The target was a DNA polymerase beta-like N-terminal domain-containing protein from Sphingobacteriaceae.

Target sequence: MENKLISRTLRLLSQLLELHEENPFKIKSIAAAAFTIDKLPFKLADKAGELESVPGIGKSIASKVAELLQNGTLAEMQELLAATPEGIVEMLGIKGLGPKKIAIIWHELGIENVGELYYACNENRLIEAKGFGLKTQEEIKKINVRKKLYCSSNKRSILQNGLSMPSNKGRTR

Starting binder sequence: QKKEKEAEEVKEYFEDYENAYKVLIKNLEKEDDEESREYLKIFKEEYKKLEKRFDKYLESARQ

In silico complex, binder last:
């Protein structure tokens, strides 16, 4: 398992914990570890038996990395994913929209998907919420327009063909 | 009881955060570009905020 995949998994876990308003010390430690692991000059998986000796990796993070290396996933992350609406997880992919803002959208505004978010932006409801400015709302509107087009009646056909289309094959591995 | 176990977990996570932070800052200080200097400012401010929050948590957990 490459360091980039370990880092991405820990970053997703940190984001999910933040969406659920969990312990901020846990959230921040996992996020910092993810950043540090991505920058290591060696493959972390090669040190699976001595993770706590790696500079920047303490006891709690070492335990999570060990589980990830052994099982290919984290049980805690799977539980958080199961407890999170799919539309909220999808919002994590919106540039400029971090988990702290998504948590406000979800818990304070009661918005659970990108379609609802789009209409809330058009009604200027987001700028009335804490931590949202006009610039943030306008950026969300631009992204939501693209998502709405993908939610048209053509989107299933496009997504299925897109799995076989060359433009999507150069994605991650 | 439960509060004591939770406090130990918070301390352990903050120690892990400090471990990652020290390595992170050291790596950024090696770089001499504008992007690295901006990240240094951001992470140092974040550390100060989290350390202050940790100190307050420890004070409240002693009750």
């Amino acid at each position: 398992m490459e360091n980039k995949l370990i880092s991405r998994t820990l970053r997703l876990l940190s984001q999910l914990l933040e969406l659920h308003e969990e312990n901020p010390f846990k959230i921040k430690s996992i996020a910092a570890a993810a950043f540090t692991i991505d920058k290591l000059p060696f493959k972390l998986a090669d040190k699976a038996g001595e993770l706590e000796s790696v500079p920047g990796i303490g006891k709690s993070i070492a335990s999570k990395v060990a589980e990830l290396l052994q099982n290919g996933t984290l049980a805690e992350m799977q539980e958080l994913l199961a407890a999170t609406p799919e539309g909220i997880v999808e919002m994590l992919g919106i540039k400029g929209l971090g988990p702290k803002k998504i948590a406000i959208i979800w818990h304070e505004l009661g918005i659970e998907n990108v379609g609802e978010l789009y209409y809330a932006c058009n009604e200027n409801r987001l700028i009335e919420a804490k931590g949202f400015g006009l610039k943030t709302q306008e950026e969300i509107k631009k992204i939501n327009v693209r998502k709405k087009l993908y939610c048209s009646s053509n989107k299933r056909s496009i997504l299925q063909n897109g799995l076989s289309m060359p433009s999507n094959k150069g994605r991650t591995r | 009881q439960k509060k004591e176990k939770e406090a130990e977990e918070v301390k352990e996570y903050f120690e892990d955060y400090e471990n990652a932070y020290k390595v992170l800052i050291k790596n950024l200080e090696k770089e001499d570009d504008e992007e690295s200097r901006e990240y240094l400012k951001i992470f140092k401010e974040e550390y100060k905020k989290l350390e202050k929050r940790f100190d307050k948590y420890l004070e409240s957990a002693r009750q």

All structures and binding outcomes here come from computed predictions of the interface, and none was measured in an experiment.

## Mutant 1

Changing the binder's glutamate 12 to glutamine, tyrosine 13 to valine, valine 23 to isoleucine and asparagine 27 to proline gave a large predicted loss against the starting design. Originally, Tyr13 had rested against target Phe25, Lys26, Ser29 and Ser60, and Glu12 had hydrogen-bonded to that Ser60. The mutant could not be placed reliably on the target. Valine lacks tyrosine's reach and proline tends to break a helix, so either could have contributed.

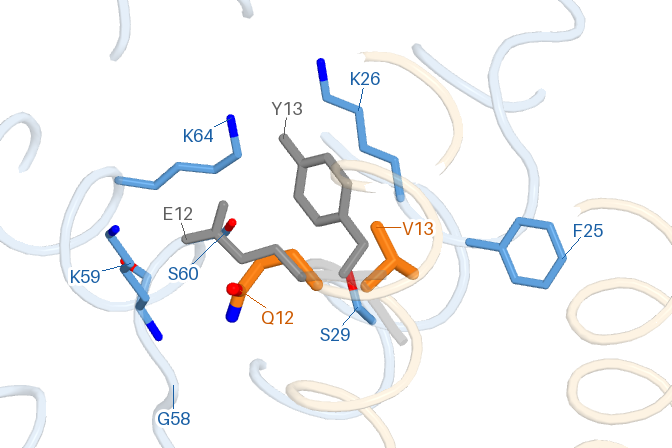
Tyrosine 13 to valine and glutamate 12 to glutamine, overlaid on the earlier pose, with old side chains gray, new ones orange and target residues, including Phe25, Lys26 and Ser60, blue. Throughout, dashed lines are the polar contacts of just the one model drawn; a bond that most other predictions lack is treated as absent in the text.

## Mutant 2

With tyrosine 17 changed to phenylalanine and phenylalanine 43 to lysine, the binder was predicted to bind far more weakly than the start. The ring at 17, in the first helix, kept target Lys28 but exchanged Ser29 and Ala32 for Phe25. In the second helix, position 43 lost its contact with target Phe35. Binder Glu12 and Tyr13 also came away from target Ser60, suggesting that the whole first helix had shifted.

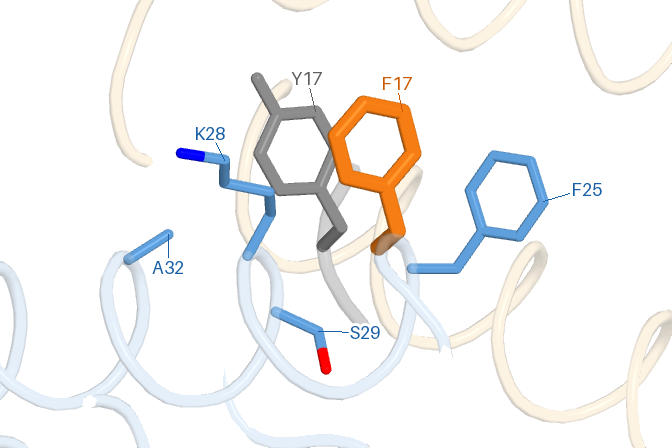
Tyrosine 17 to phenylalanine, beside target Phe25, Lys28, Ser29 and Ala32.

## Mutant 3

Tyrosine 17 to leucine and arginine 53 to lysine produced a large predicted loss relative to the start. Tyr17 had lain along target Lys28, Ser29 and Ala32, and Arg53 against target Pro24 and Phe25. Each substitution removed a flat group suited to such packing, but with no dependable model of the complex, the cause remained open.

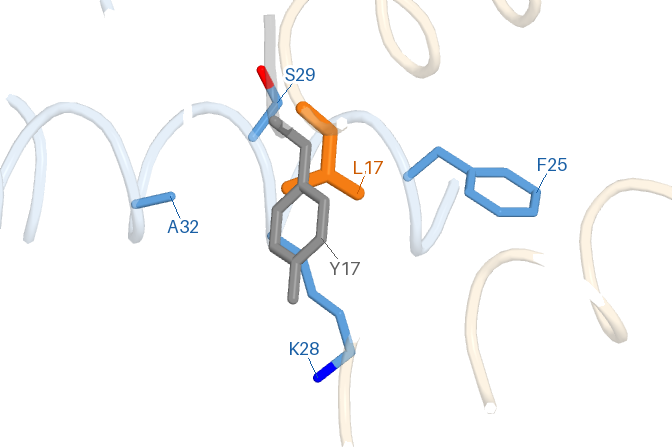
Tyrosine 17 to leucine, with target Phe25, Lys28, Ser29 and Ala32.

## Mutant 4

Aspartate 16 to tyrosine, paired with phenylalanine 54 to tyrosine, was predicted to weaken binding greatly compared with the start. Binder Asp16 had hydrogen-bonded to the backbone of target Lys59, Ser60 and Ile61, while Phe54 had touched target Phe25. A small carboxylate suits the first site, where a target helix begins and backbone NH groups are exposed. A bulky, neutral tyrosine probably could not replace it, and no convincing bound arrangement emerged.

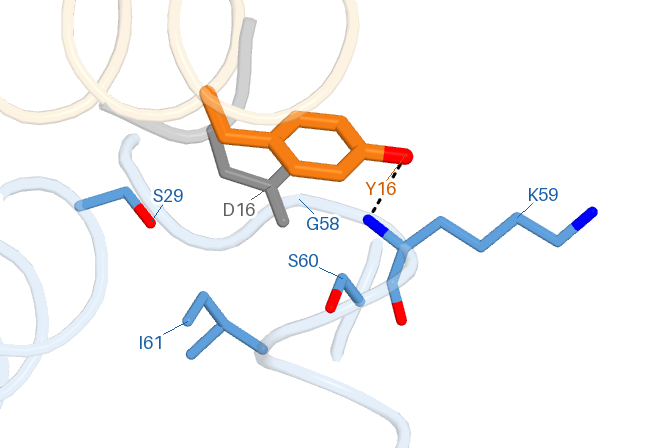
Aspartate 16 to tyrosine, near target Gly58, Lys59, Ser60 and Ile61.

## Mutant 5

This mutant combined asparagine 19 to alanine, leucine 50 to phenylalanine and phenylalanine 54 to tyrosine, and was predicted to bind more weakly than the start. Each position kept its target partners: Gly56 for Ala19, Phe25 and Lys28 for Phe50, and Phe25 for Tyr54. Binder Glu12 lost its hydrogen bond to target Ser60, but the contacts offered no clear explanation.

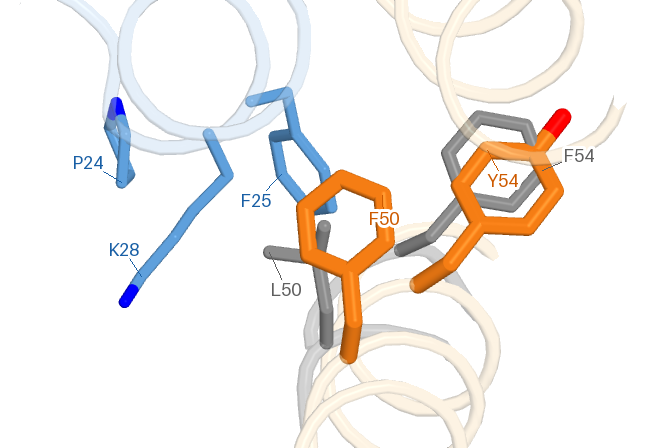
Leucine 50 to phenylalanine and phenylalanine 54 to tyrosine, around target Pro24, Phe25 and Lys28.

## Mutant 6

Aspartate 16 to serine, glutamate 46 to aspartate and phenylalanine 54 to leucine together brought a predicted loss against the start. Ser16 only grazed target Ser29 and Ile61, and the backbone hydrogen bonds of Asp16 disappeared. The salt bridge from position 46 moved from target Lys28 to Arg171, while Leu54 stayed on target Phe25. The short, uncharged serine seemed the likeliest cause, although it was not tested alone.

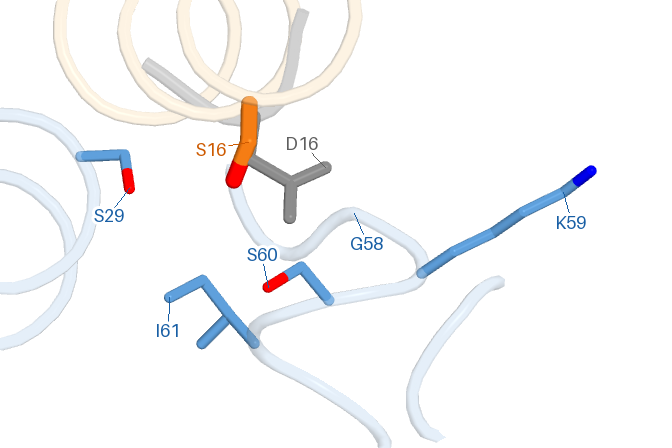
Aspartate 16 to serine, with target Ser29, Lys59, Ser60 and Ile61.

## Mutant 7

After changes of aspartate 16 to arginine, asparagine 19 to histidine and arginine 53 to leucine, predicted binding was far weaker than at the start. The original residues had touched, respectively, the target helix beginning at Lys59, target Gly56, and target Pro24 and Phe25. The new contacts could not be established. A long, positive arginine would be expected to fit poorly at the partly positive start of a helix.

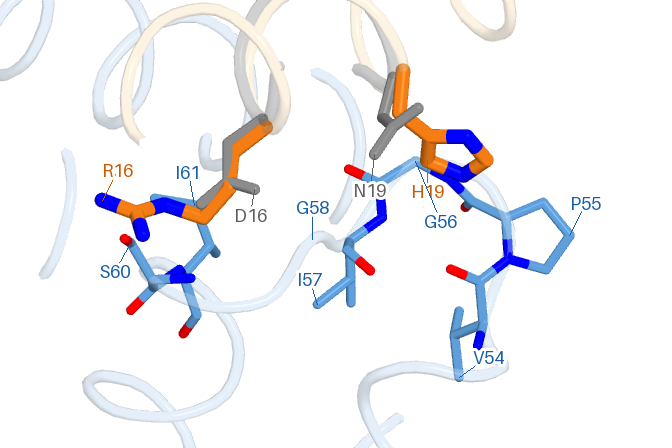
Aspartate 16 to arginine and asparagine 19 to histidine, overlaid on the earlier pose near target Gly56, Gly58, Ser60 and Ile61.

## Mutant 8

Asparagine 19 to alanine, leucine 24 to threonine and tyrosine 57 to phenylalanine gave a predicted gain over the start. Thr24 kept leucine's contact with target Phe35 and added a hydrogen bond to target Thr36. Ala19 remained on target Gly56, whereas Phe57 no longer held target Phe25, and binder Glu12 lost its hydrogen bond to target Ser60.

Threonine, with both a methyl and a hydroxyl group, plausibly suited this mixed surface, though its contribution was not isolated. All three substitutions were carried forward as the best design so far.

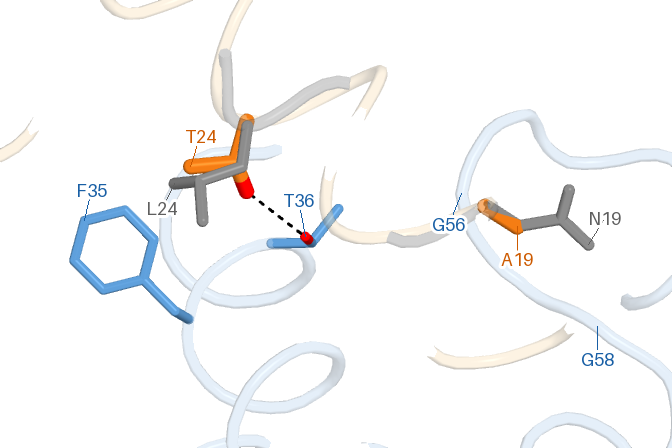
Leucine 24 to threonine and asparagine 19 to alanine, with target Phe35, Thr36 and Gly56.

## Mutant 9

A mutant carrying tyrosine 13 to tryptophan, tyrosine 17 to phenylalanine and phenylalanine 43 to leucine was predicted to bind more weakly than the best design so far. Trp13 retained tyrosine's partners and also reached target Ser29, Ile30, Ile61 and Lys64, while Phe17 packed as Tyr17 had. Position 43 lost target Phe35, which binder Tyr39 now touched. These mostly added contacts did not explain the outcome.

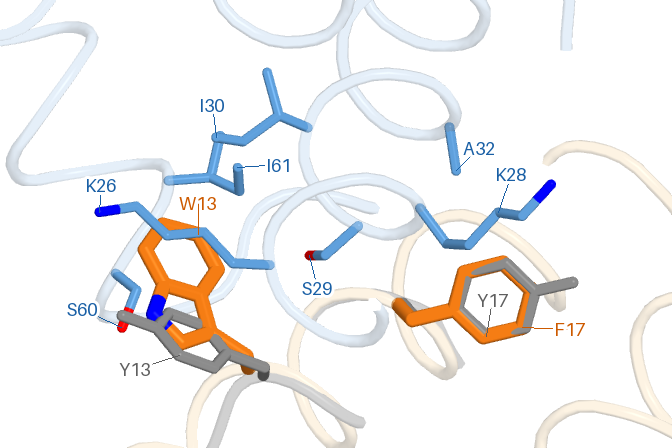
Tyrosine 13 to tryptophan and tyrosine 17 to phenylalanine, near target Lys26, Lys28, Ser29, Ile30 and Ile61.

## Mutant 10

Alanine 20 to glutamate with arginine 53 to lysine caused a large predicted loss against the best design so far. Ala20 had sat against target Ala32, close enough for its backbone to hydrogen-bond to target Thr36. The mutant's placement was uncertain, but there was probably little room for a long, charged side chain. Lys53, replacing the arginine on target Pro24 and Phe25 as in mutant 3, could also have been responsible.

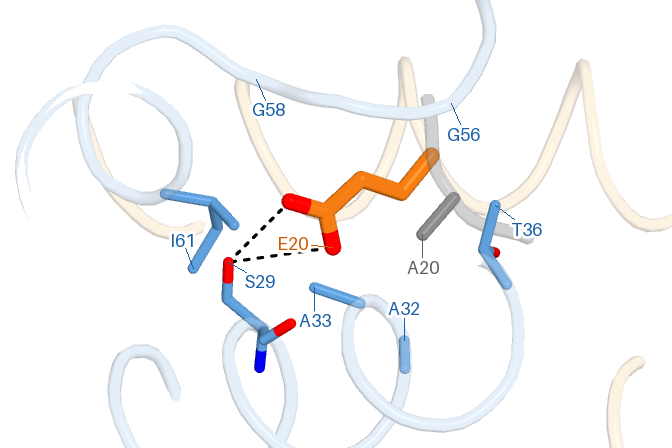
Alanine 20 to glutamate, among target Ala32, Ala33, Thr36 and Gly56.

## Mutant 11

Tyrosine 13 to arginine, tyrosine 17 to glutamine, phenylalanine 43 to aspartate and phenylalanine 54 to leucine left the binder predicted to bind far more weakly than the best design so far. The four rings had covered a stretch of the target from Phe25 to Phe35, and no trustworthy complex was obtained without them. Losing so much nonpolar surface at once was a likely reason.

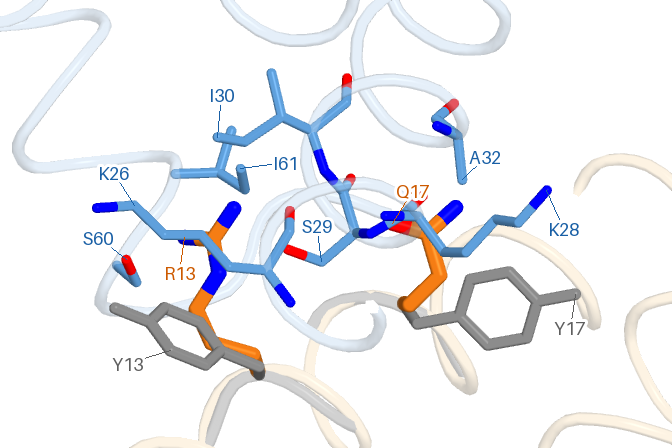
Tyrosine 17 to glutamine and tyrosine 13 to arginine, overlaid on the earlier pose beside target Lys26, Lys28, Ser29 and Ser60.

## Mutant 12

With tyrosine 13 changed to tryptophan and phenylalanine 54 to tyrosine, the binder was predicted to bind more tightly than the best design so far. Trp13 kept target Phe25, Lys26 and Ser60 and added Ser29, Ile30 and Ile61. The backbones of binder Trp13 and Tyr17 hydrogen-bonded to target Ser29, and position 54 stayed on target Phe25.

The larger indole ring probably bridged the two target helices more fully. However, each substitution had also appeared in a predicted loss, so the accompanying changes mattered. Both were carried forward.

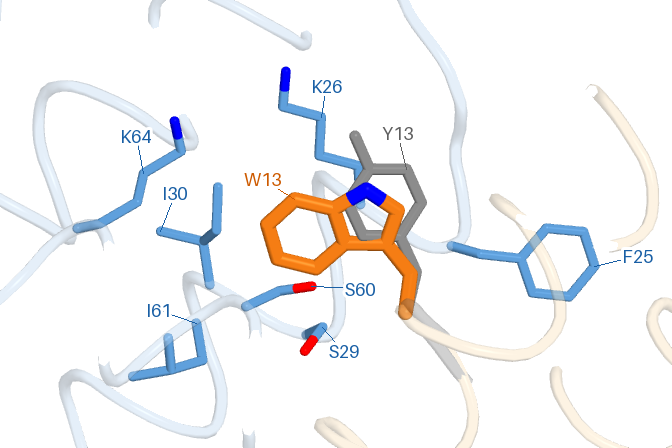
Tyrosine 13 to tryptophan, with the old binder overlaid on the new pose, near target Phe25, Lys26, Ser29, Ile30 and Ile61.

## Mutant 13

Glutamate 9 to phenylalanine, asparagine 27 to leucine, aspartate 33 to serine and glutamate 38 to lysine yielded a predicted gain over the best design so far. Glu9 had only brushed target Asn23, whereas Phe9 lay against both Asn23 and Lys26. Leu27 reached target Lys39, which asparagine had not steadily touched. Nearby, binder Leu28 met target Phe35 and binder Glu31 formed a salt bridge with target Lys39, although binder Tyr17 lost its backbone hydrogen bond.

Positions 33 and 38 had no lasting target contact before or after. The gain may therefore have come from extending the interface at both ends of the first helix, where nonpolar groups could lie along the hydrocarbon stems of target lysines. All four substitutions were kept.

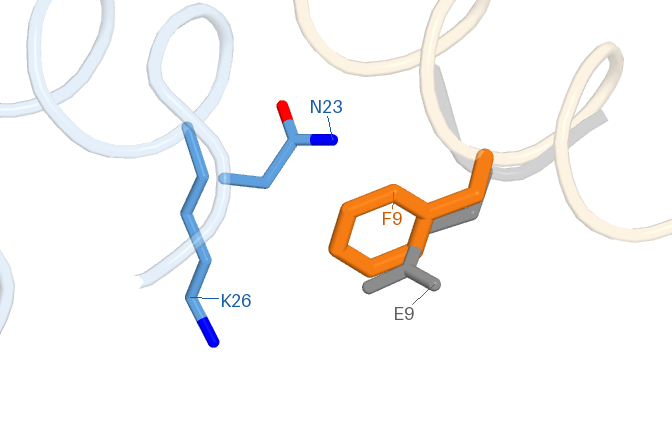
Glutamate 9 to phenylalanine, beside target Asn23 and Lys26.

## Mutant 14

Phenylalanine 14 to leucine, valine 23 to phenylalanine, glutamate 31 to isoleucine and isoleucine 42 to leucine led to a large predicted loss against the best design so far. Phe23 added target Leu40 to valine's partners, Thr36, Pro55 and Gly56. However, Leu14 scarcely reached target Phe25, on which Phe14 had rested, and Ile31 gave up the salt bridge to target Lys39. Position 42 remained outside the interface. The lost contacts, or crowding at 23, could have accounted for the result.

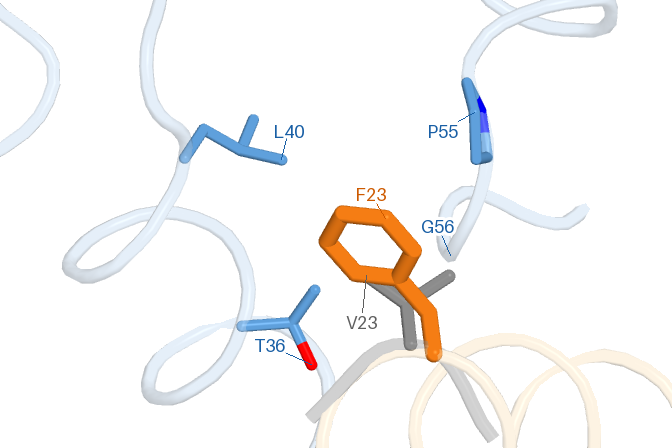
Valine 23 to phenylalanine, with target Thr36, Leu40, Pro55 and Gly56.

## Mutant 15

Valine 23 to glutamine and arginine 62 to leucine left predicted binding about level with the best design so far. Gln23 touched target Thr36, Pro55 and Gly56 just as valine had, and position 62 made no steady target contact in either form. Position 23 thus appeared to tolerate a flexible polar side chain. Neither substitution was kept.

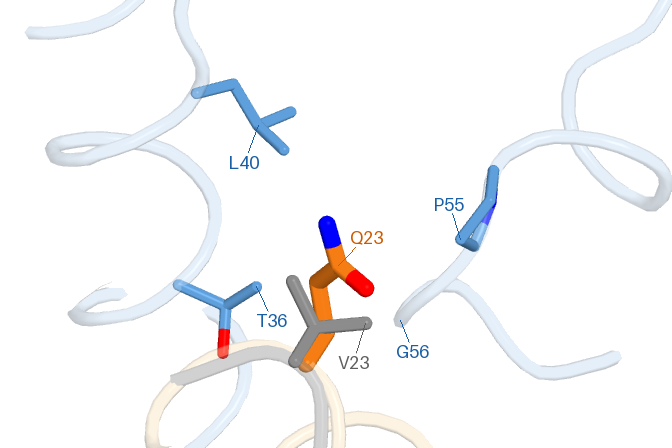
Valine 23 to glutamine, with target Thr36, Leu40, Pro55 and Gly56.

## Mutant 16

Tyrosine 17 to phenylalanine, tyrosine 39 to glutamine and phenylalanine 43 to lysine made essentially no predicted difference to the best design so far, and were not kept. Phe17 retained target Lys28, Ser29 and Ala32. Positions 39 and 43 both stayed on target Phe35, although Gln39 lost tyrosine's packing and hydrogen bond with target Asn168. Binder Leu28 gained contact with target Lys39. The same substitutions at 17 and 43 had given a large predicted loss in mutant 2, so their effect apparently depended on the surrounding sequence.

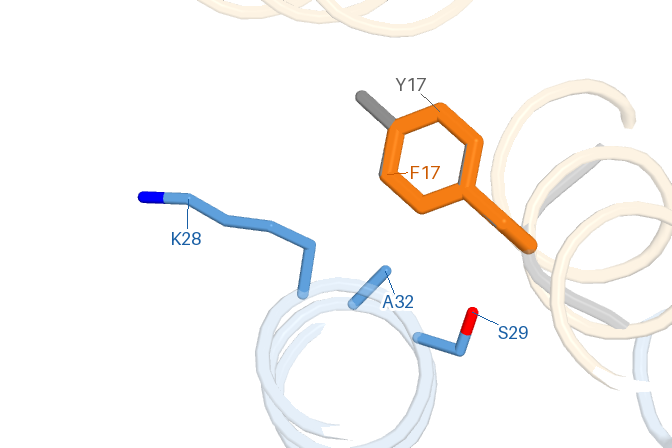
Tyrosine 17 to phenylalanine, beside target Lys28, Ser29 and Ala32.

## What the predictions favored

Mutant 13, which inherited the substitutions of mutants 8 and 12, was the best design overall. It was predicted to bind far more tightly than the start, with a confidently modelled interface.

Final binder sequence: QKKEKEAEFVKEWFEDYEAAYKVTIKLLEKEDSEESRKYLKIFKEEYKKLEKRYDKFLESARQ

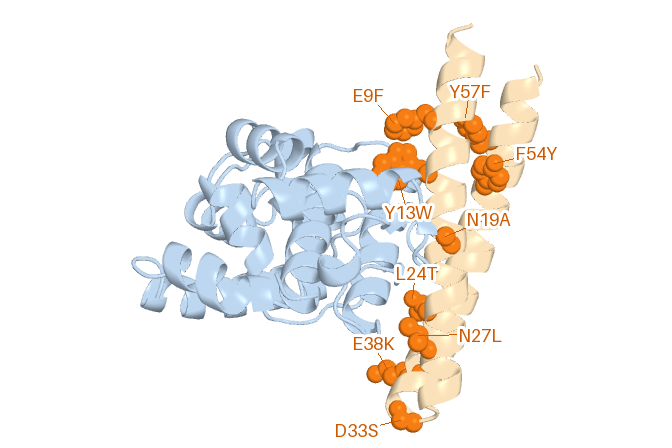
The whole final complex, with the target pale blue, the binder pale orange and side chains that differ from the start as orange spheres.

The predictions favored a binder whose first helix carried most of the interface. At its center were Asp16, bonded to the backbone of target Lys59 to Ile61, a large aromatic Trp13 spanning two target helices, an aromatic ring at 17, and a small Ala20 against target Ala32. Thr24 offered both packing and a hydrogen bond at target Phe35 and Thr36. At the ends, the favored design placed nonpolar Phe9 and Leu27 on target Lys26 and Lys39, with acidic Glu31 pairing with the latter. Binder Val10, Phe14, Leu50, Arg53 and Tyr54 surrounded target Phe25 with largely nonpolar packing.

The predictions disfavored mutants that replaced Asp16, put glutamate at 20 or proline in the first helix, replaced Arg53, or removed the rings at 13, 14 or 17. Binder positions 23, 39 and 43 accepted polar side chains in the final background. Because every mutant carried several substitutions, these preferences remained inferences, and additional contacts alone did not guarantee a predicted gain.